The starting design was an antibody Fv with no settled position on its target, a bacterial phage protein, so none of its contacts could be trusted. Every structure and every effect on binding described here came from computer prediction, and nothing was measured.

The target sequence was: MNYEKYNGWSNYATWRINLELFSDMDVTDYFDELPTTEMLEEYVENVVFDYAGHFGLVEDYARAFLNNVNYYEILEHIKENYEHDKATENEE

The starting design was: VH: EVKLVESGGGLVQPGGSLTLSCATSGFTKIIAIEYWVRQTPEKRLEWVAYIFELFDITYYSDAVKGRFTISRDNAKNTLFLQMSRLKSEDTAVYYCARSDVKNKQYWGQGTSVTVSS VL: DVVMTQTPLSLPVSLGDQASISCRSSQSLLSSDGSSSVHWYLQKPGQSPKLLIYKASKRLSGVPDRFSGSGSGTDFTLKISRVEAEDLGVYFCSQSSENNPDTFGGGTKLEIK

Binder residues carry HC or LC for the heavy or light chain, and residues without a chain label belong to the target. Numbering runs sequentially along each chain. Each variant was built on the template, meaning the best design up to that point.

We begin with HC S99F, which replaced a small polar serine in CDR-H3 with an aromatic ring. The serine had no identifiable partner. Predicted affinity stayed about the same, and the antibody's placement remained uncertain.

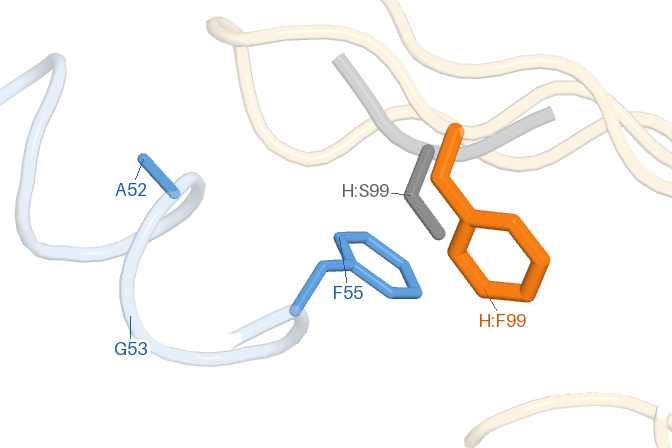
HC S99F is shown with the old side chain in gray, the new one in orange, and target Ala52, Gly53 and Phe55 in blue. Only one of the repeated predictions is pictured each time, with dashes for its possible hydrogen bonds; the text follows the consensus of the predictions, so the two can differ.

The second variant combined HC I57V in CDR-H2, HC N103L in CDR-H3, LC K58N in CDR-L2 and LC E98K in CDR-L3, all at positions without reliable contacts. In silico it performed much like the template. Trimming a side chain, adding a hydrophobic one and rearranging charges had produced no definite pose.

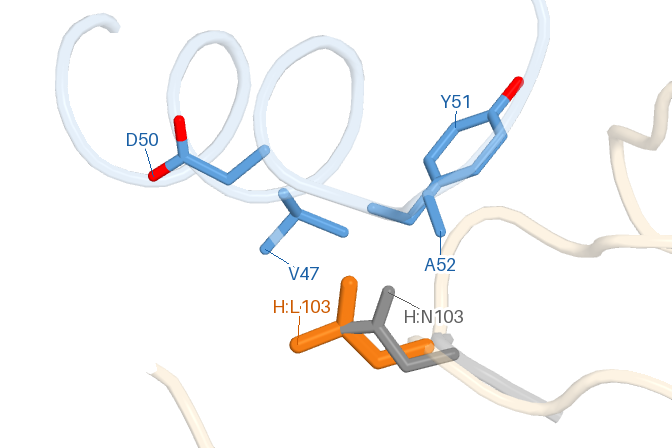
HC N103L is shown with target Val47, Asp50, Tyr51 and Ala52.

In CDR-H1, HC I31E and HC I33V exchanged two isoleucines, whose partners were unknown, for an acid and a smaller branched residue. The predicted effect was neutral, again with no dependable interface to interpret.

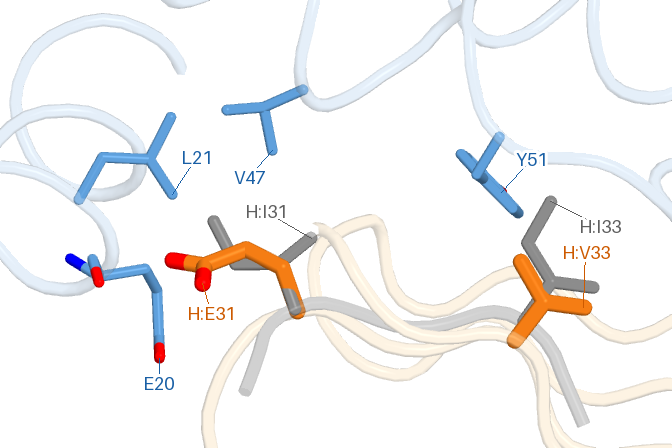
HC I31E and HC I33V appear with target Glu20, Leu21, Val47 and Tyr51, the old binder laid onto the new pose.

Next, HC K29S removed a positive charge from CDR-H1, while LC N99D added a negative one to CDR-L3. Neither original residue could be placed against the target. Predicted binding hardly moved, and the pose stayed unresolved.

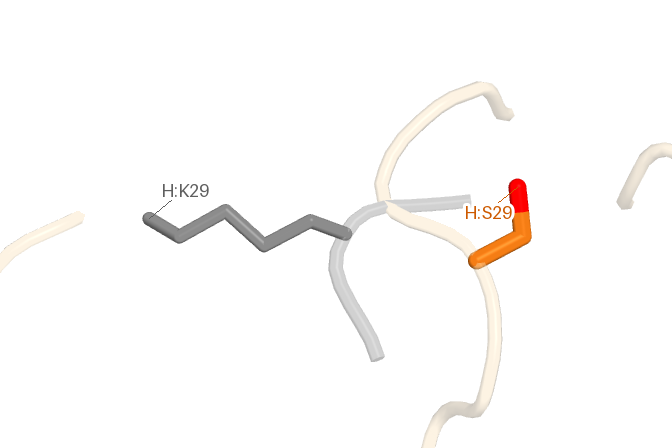
HC K29S appears with the old binder laid onto the new pose and no target residue near enough to draw.

HC F52T in CDR-H2, HC S99A in CDR-H3 and LC Y54P in the framework replaced two aromatic residues and a serine, none with established contacts. This variant underperformed in silico. Lost aromatic surface or a proline straining the framework might have been responsible, but there was no credible pose to check.

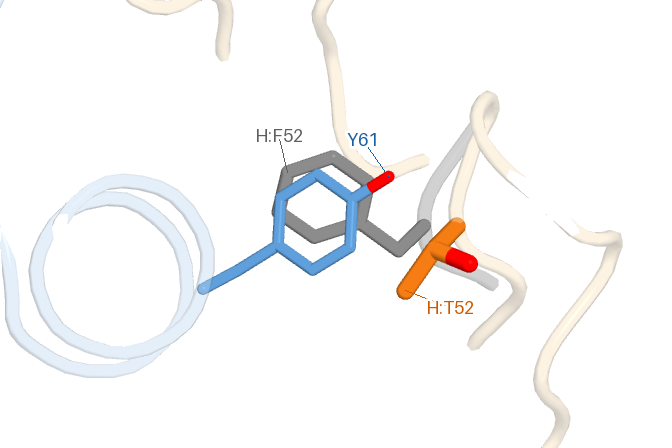
HC F52T is drawn near target Tyr61, with the old binder superimposed on the new pose.

HC F52G then came with HC I57H and, in CDR-L2, the charge reversal LC K55E. What the old side chains touched was again unknown. Predicted affinity decreased, and no contacts were available to explain it. This variant and the previous one both lost the ring of HC Phe52, though neither isolated that loss.

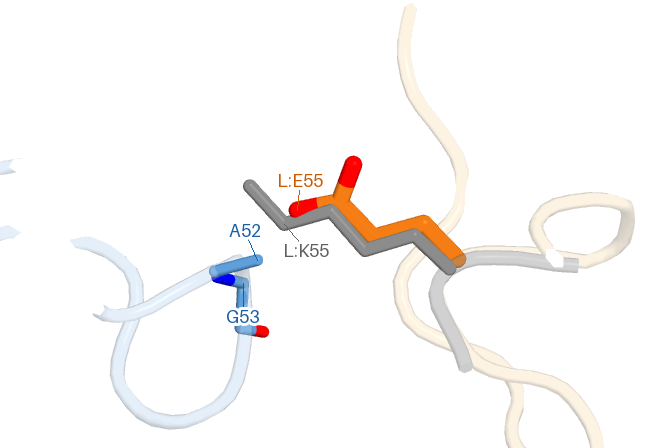
LC K55E is drawn near target Ala52 and Gly53, with the old binder superimposed on the new pose.

Another variant joined HC T28L in CDR-H1 with HC N103T and LC Y54R, replacing a threonine, an asparagine and a tyrosine that had no assignable partners. It came out roughly level in silico and found no stable placement. The starting design was therefore still the template.

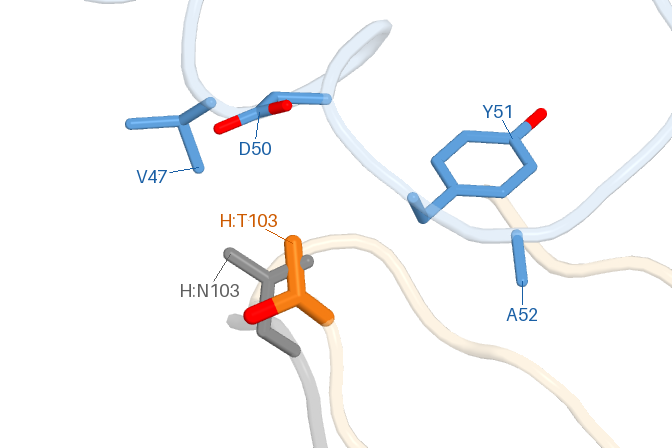
HC N103T is shown beside target Val47, Asp50, Tyr51 and Ala52.

HC I57V and LC E98K returned as a pair, shortening an isoleucine and reversing the charge of a glutamate, neither with known contacts. The predicted effect was positive, and this variant became the template. Now there was an interface to read: HC Val57 rested against Tyr61, while LC Lys98 lay on Gly56 and formed a salt bridge with Asp60. A lysine plausibly suited that acidic neighbor better than a glutamate, although neither mutation was tested alone. Both had been in the second variant, so HC N103L, LC K58N or their combination had apparently masked the benefit there.

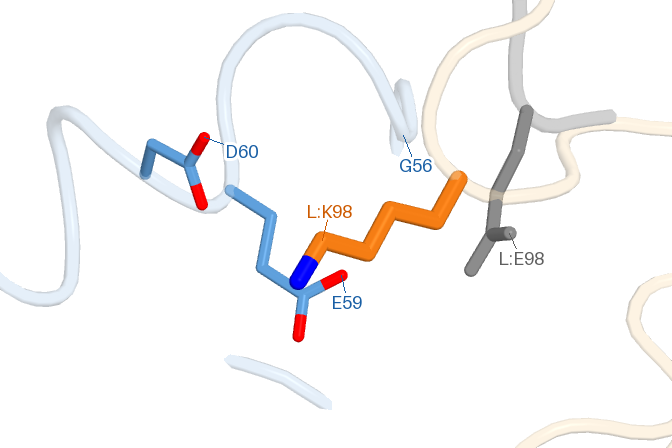
LC E98K is shown with target Gly56, Glu59 and Asp60.

HC I31L changed only the branching of a CDR-H1 side chain that leaned on Glu20. This mutation was predicted to improve binding and was carried forward. The leucine kept the Glu20 contact and reached Leu21, while its backbone hydrogen-bonded to Glu20 and Tyr51. Moving the branch away from the backbone probably let the loop fit more closely against the target's helices.

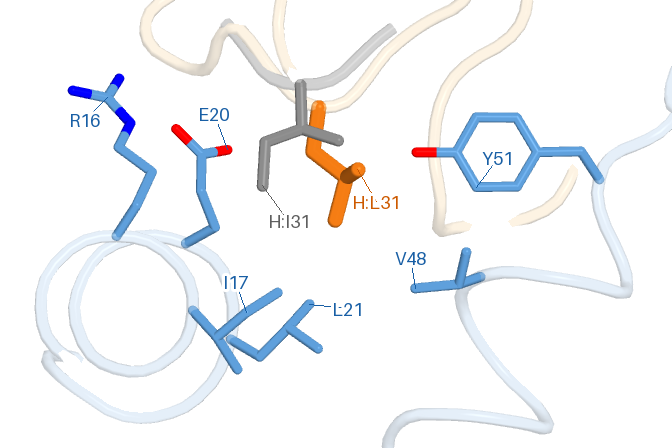
HC I31L appears among target Arg16, Ile17, Glu20, Leu21, Val48 and Tyr51.

Then came HC I30N, HC Y50R and HC F52E. In the template, HC Ile30 packed against Arg16 and made a backbone hydrogen bond to Glu20, HC Tyr50 grazed Leu57 and Val58, and HC Phe52 covered Tyr51 and Val58. Predicted affinity decreased sharply, and the defined pose was lost. Putting charges against a largely hydrophobic patch was a likely cause, but the mutations' individual shares could not be separated.

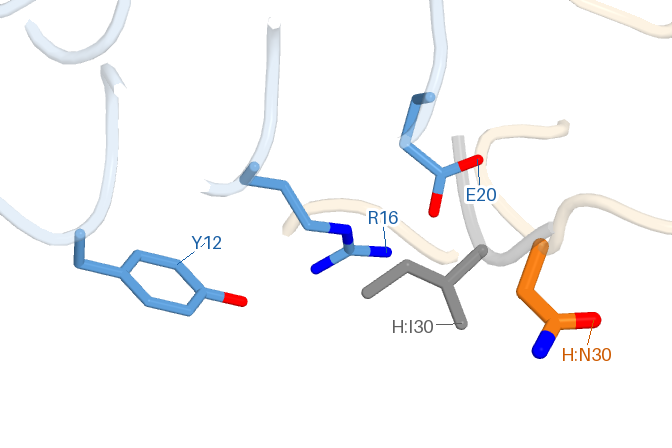
HC I30N is drawn with target Tyr12, Arg16 and Glu20.

HC K29S was next paired with HC D100E in CDR-H3. The lysine lay along Glu20, hydrogen-bonded to the backbone of Leu19 and Glu20, and formed a salt bridge with Asp24, whereas the aspartate only brushed Tyr51. The pair was predicted to impair binding. The antibody could no longer be placed reliably, perhaps because the lysine had helped to anchor it.

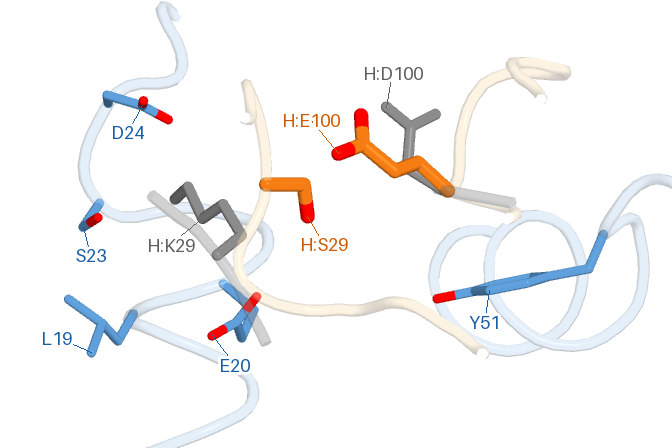
HC K29S and HC D100E appear with target Leu19, Glu20, Ser23, Asp24 and Tyr51, the variant laid onto the template's pose.

What about HC K29S alone, shortening that same lysine beside Leu19, Glu20 and Asp24? Its predicted effect was negative too. The serine scarcely reached Glu20. Although HC Ile30 gained packing on Glu20, HC Leu31 lost its backbone hydrogen bond to that residue, and HC Ile33 came away from Tyr51. In this template, the long, charged side chain seemed to hold much of CDR-H1 in position.

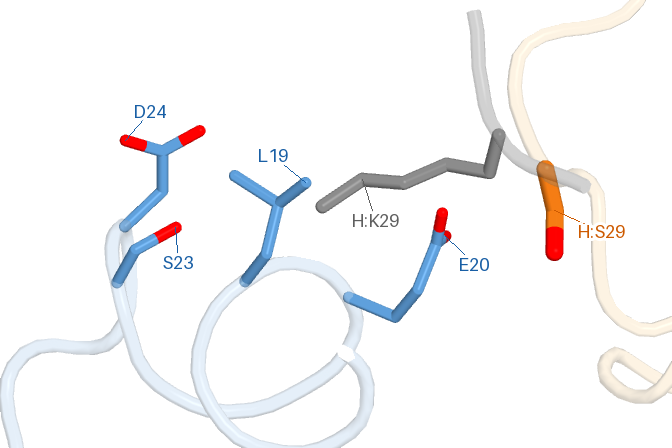
HC K29S is shown beside target Leu19, Glu20, Ser23 and Asp24.

The following variant carried HC F52H, HC V101I and LC D102P. Beforehand, HC Phe52 sat on Tyr51 and Val58, HC Val101 in CDR-H3 touched Val47 and Tyr51, and LC Asp102 in CDR-L3 packed against His54 and hydrogen-bonded to it. The variant outperformed the template in silico by a wide margin and replaced it.

HC His52 retained Val58, HC Ile101 kept the valine's partners, and LC Pro102 now lay against the target's loop residue Phe55. Elsewhere, HC Trp47 also met Phe55, HC Val57 reached Leu57, and LC Ser96 hydrogen-bonded to the backbone of His54. Exchanging an acid for proline may have made a better hydrophobic pocket for Phe55, while histidine, unlike the earlier replacements of HC Phe52, preserved a flat ring. No single mutation could be given the credit.

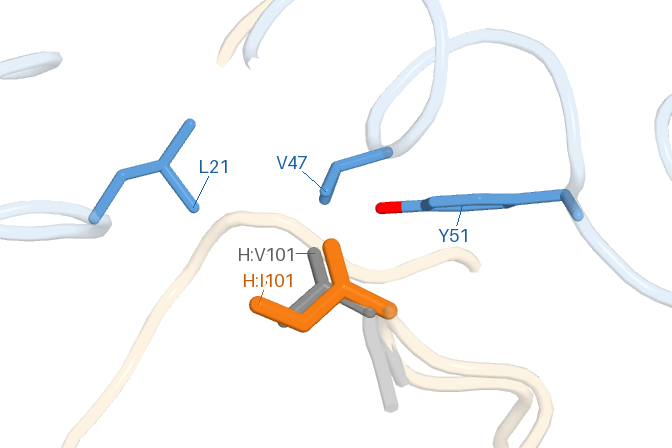
HC V101I is shown with target Leu21, Val47 and Tyr51.

LC S37L enlarged a CDR-L1 serine that had no persistent contact with the target. Predicted affinity was essentially unchanged, so the serine stayed. The leucine merely skimmed Phe55 and Gly56, presumably burying too little surface to matter.

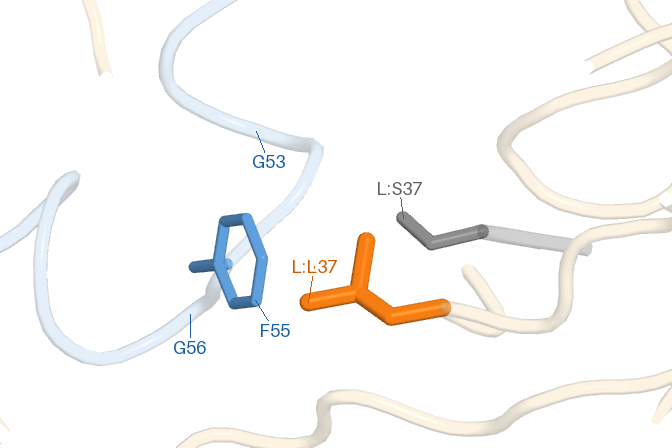
LC S37L appears near target Gly53, Phe55 and Gly56.

HC L54M altered a CDR-H2 leucine nestled against Tyr12, Arg16 and Phe65. The predicted effect was negligible, and the template was retained. Methionine kept Arg16 and Phe65 but traded Tyr12 for Ile17 and Glu20, which looked like an even exchange of packing.

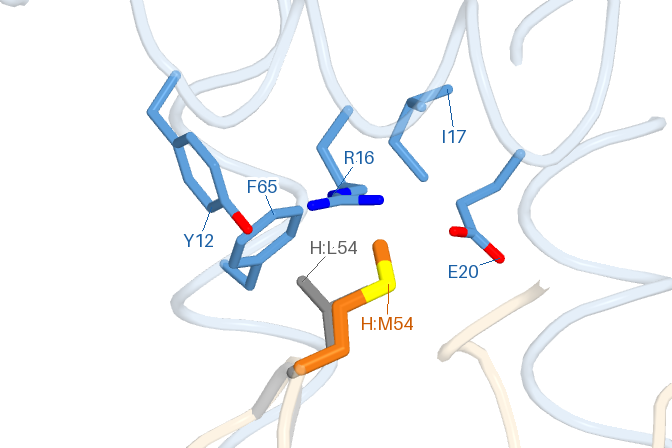
HC L54M is drawn among target Tyr12, Arg16, Ile17, Glu20 and Phe65.

HC K29S, HC L54V, HC S99F and HC N103L were then made together. HC Lys29 still held Leu19, Glu20 and Asp24, and HC Leu54 touched Tyr12, Arg16 and Phe65. HC Ser99 made only glancing contact with Tyr51 and Ala52, and HC Asn103 hydrogen-bonded to Asp50. Predicted affinity increased, and all four mutations were kept.

HC Phe99 now packed against Tyr51 and His54, and HC Leu103 against Asp50 and Tyr51. HC Ser29 hydrogen-bonded to Glu20, and HC Val54 retained only Phe65. New hydrogen bonds linked LC Ser37 to the Gly53 backbone and LC Tyr41 to His54. On the other hand, LC Asp33 came close to the like charge of Glu59, and HC Leu31 lost its Leu21 contact and its backbone bond to Glu20. Fuller packing around Tyr51 may have outweighed these costs and the missing lysine. Since HC S99F alone had done nothing for the starting design, any benefit from it probably depended on the surrounding interface.

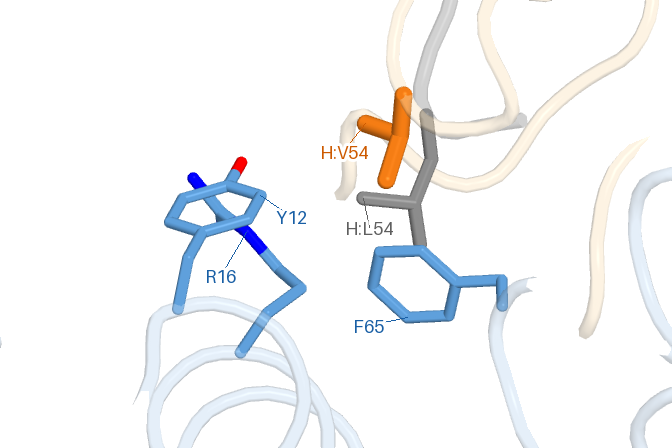
HC L54V is shown with target Tyr12, Arg16 and Phe65.

That variant was the best overall. It far outperformed the starting design in silico and had a confidently predicted interface. It carried HC K29S, HC I31L, HC F52H, HC L54V, HC I57V, HC S99F, HC V101I and HC N103L, together with LC E98K and LC D102P.

Its sequence was: VH: EVKLVESGGGLVQPGGSLTLSCATSGFTSILAIEYWVRQTPEKRLEWVAYIHEVFDVTYYSDAVKGRFTISRDNAKNTLFLQMSRLKSEDTAVYYCARFDIKLKQYWGQGTSVTVSS VL: DVVMTQTPLSLPVSLGDQASISCRSSQSLLSSDGSSSVHWYLQKPGQSPKLLIYKASKRLSGVPDRFSGSGSGTDFTLKISRVEAEDLGVYFCSQSSKNNPPTFGGGTKLEIK

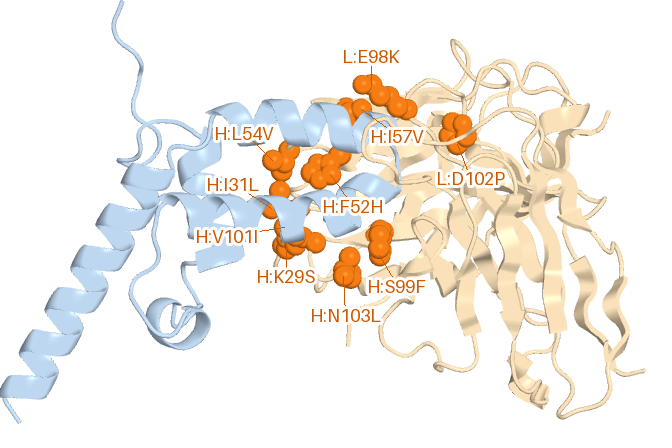
The whole final complex is shown with the target in pale blue, the binder in pale orange and the side chains that differ from the start as orange spheres.

So what did this target want from a binder? The predictions favored hydrophobic and aromatic cover over Tyr51, Phe55 and Val58. HC Ile33, HC Phe99, HC Ile101 and HC Leu103 surrounded Tyr51, and in the final design HC His52 offered it both a ring and a hydrogen bond. Target Phe55 sat among HC Tyr35, HC Trp47, HC Tyr50 and LC Pro102. Nonpolar HC Val54, HC Phe55 and HC Val57 extended the cover along the helix bearing Tyr61 and Phe65.

Around that core, the predictions favored complementary polar groups: LC Lys98 at Asp60, LC Lys58 at Asp50, and hydrogen bonds from LC Ser37, LC His39, LC Tyr41 and LC Ser96 to the stretch from Gly53 to Gly56. They also favored a CDR-H1 fitted against Glu20, with leucine preferred to isoleucine at HC position 31.

Variants fared worse in silico when they brought charges onto the patch around Val58, removed the ring at HC position 52 along with other changes, or shortened HC Lys29 in an established interface without compensating gains elsewhere.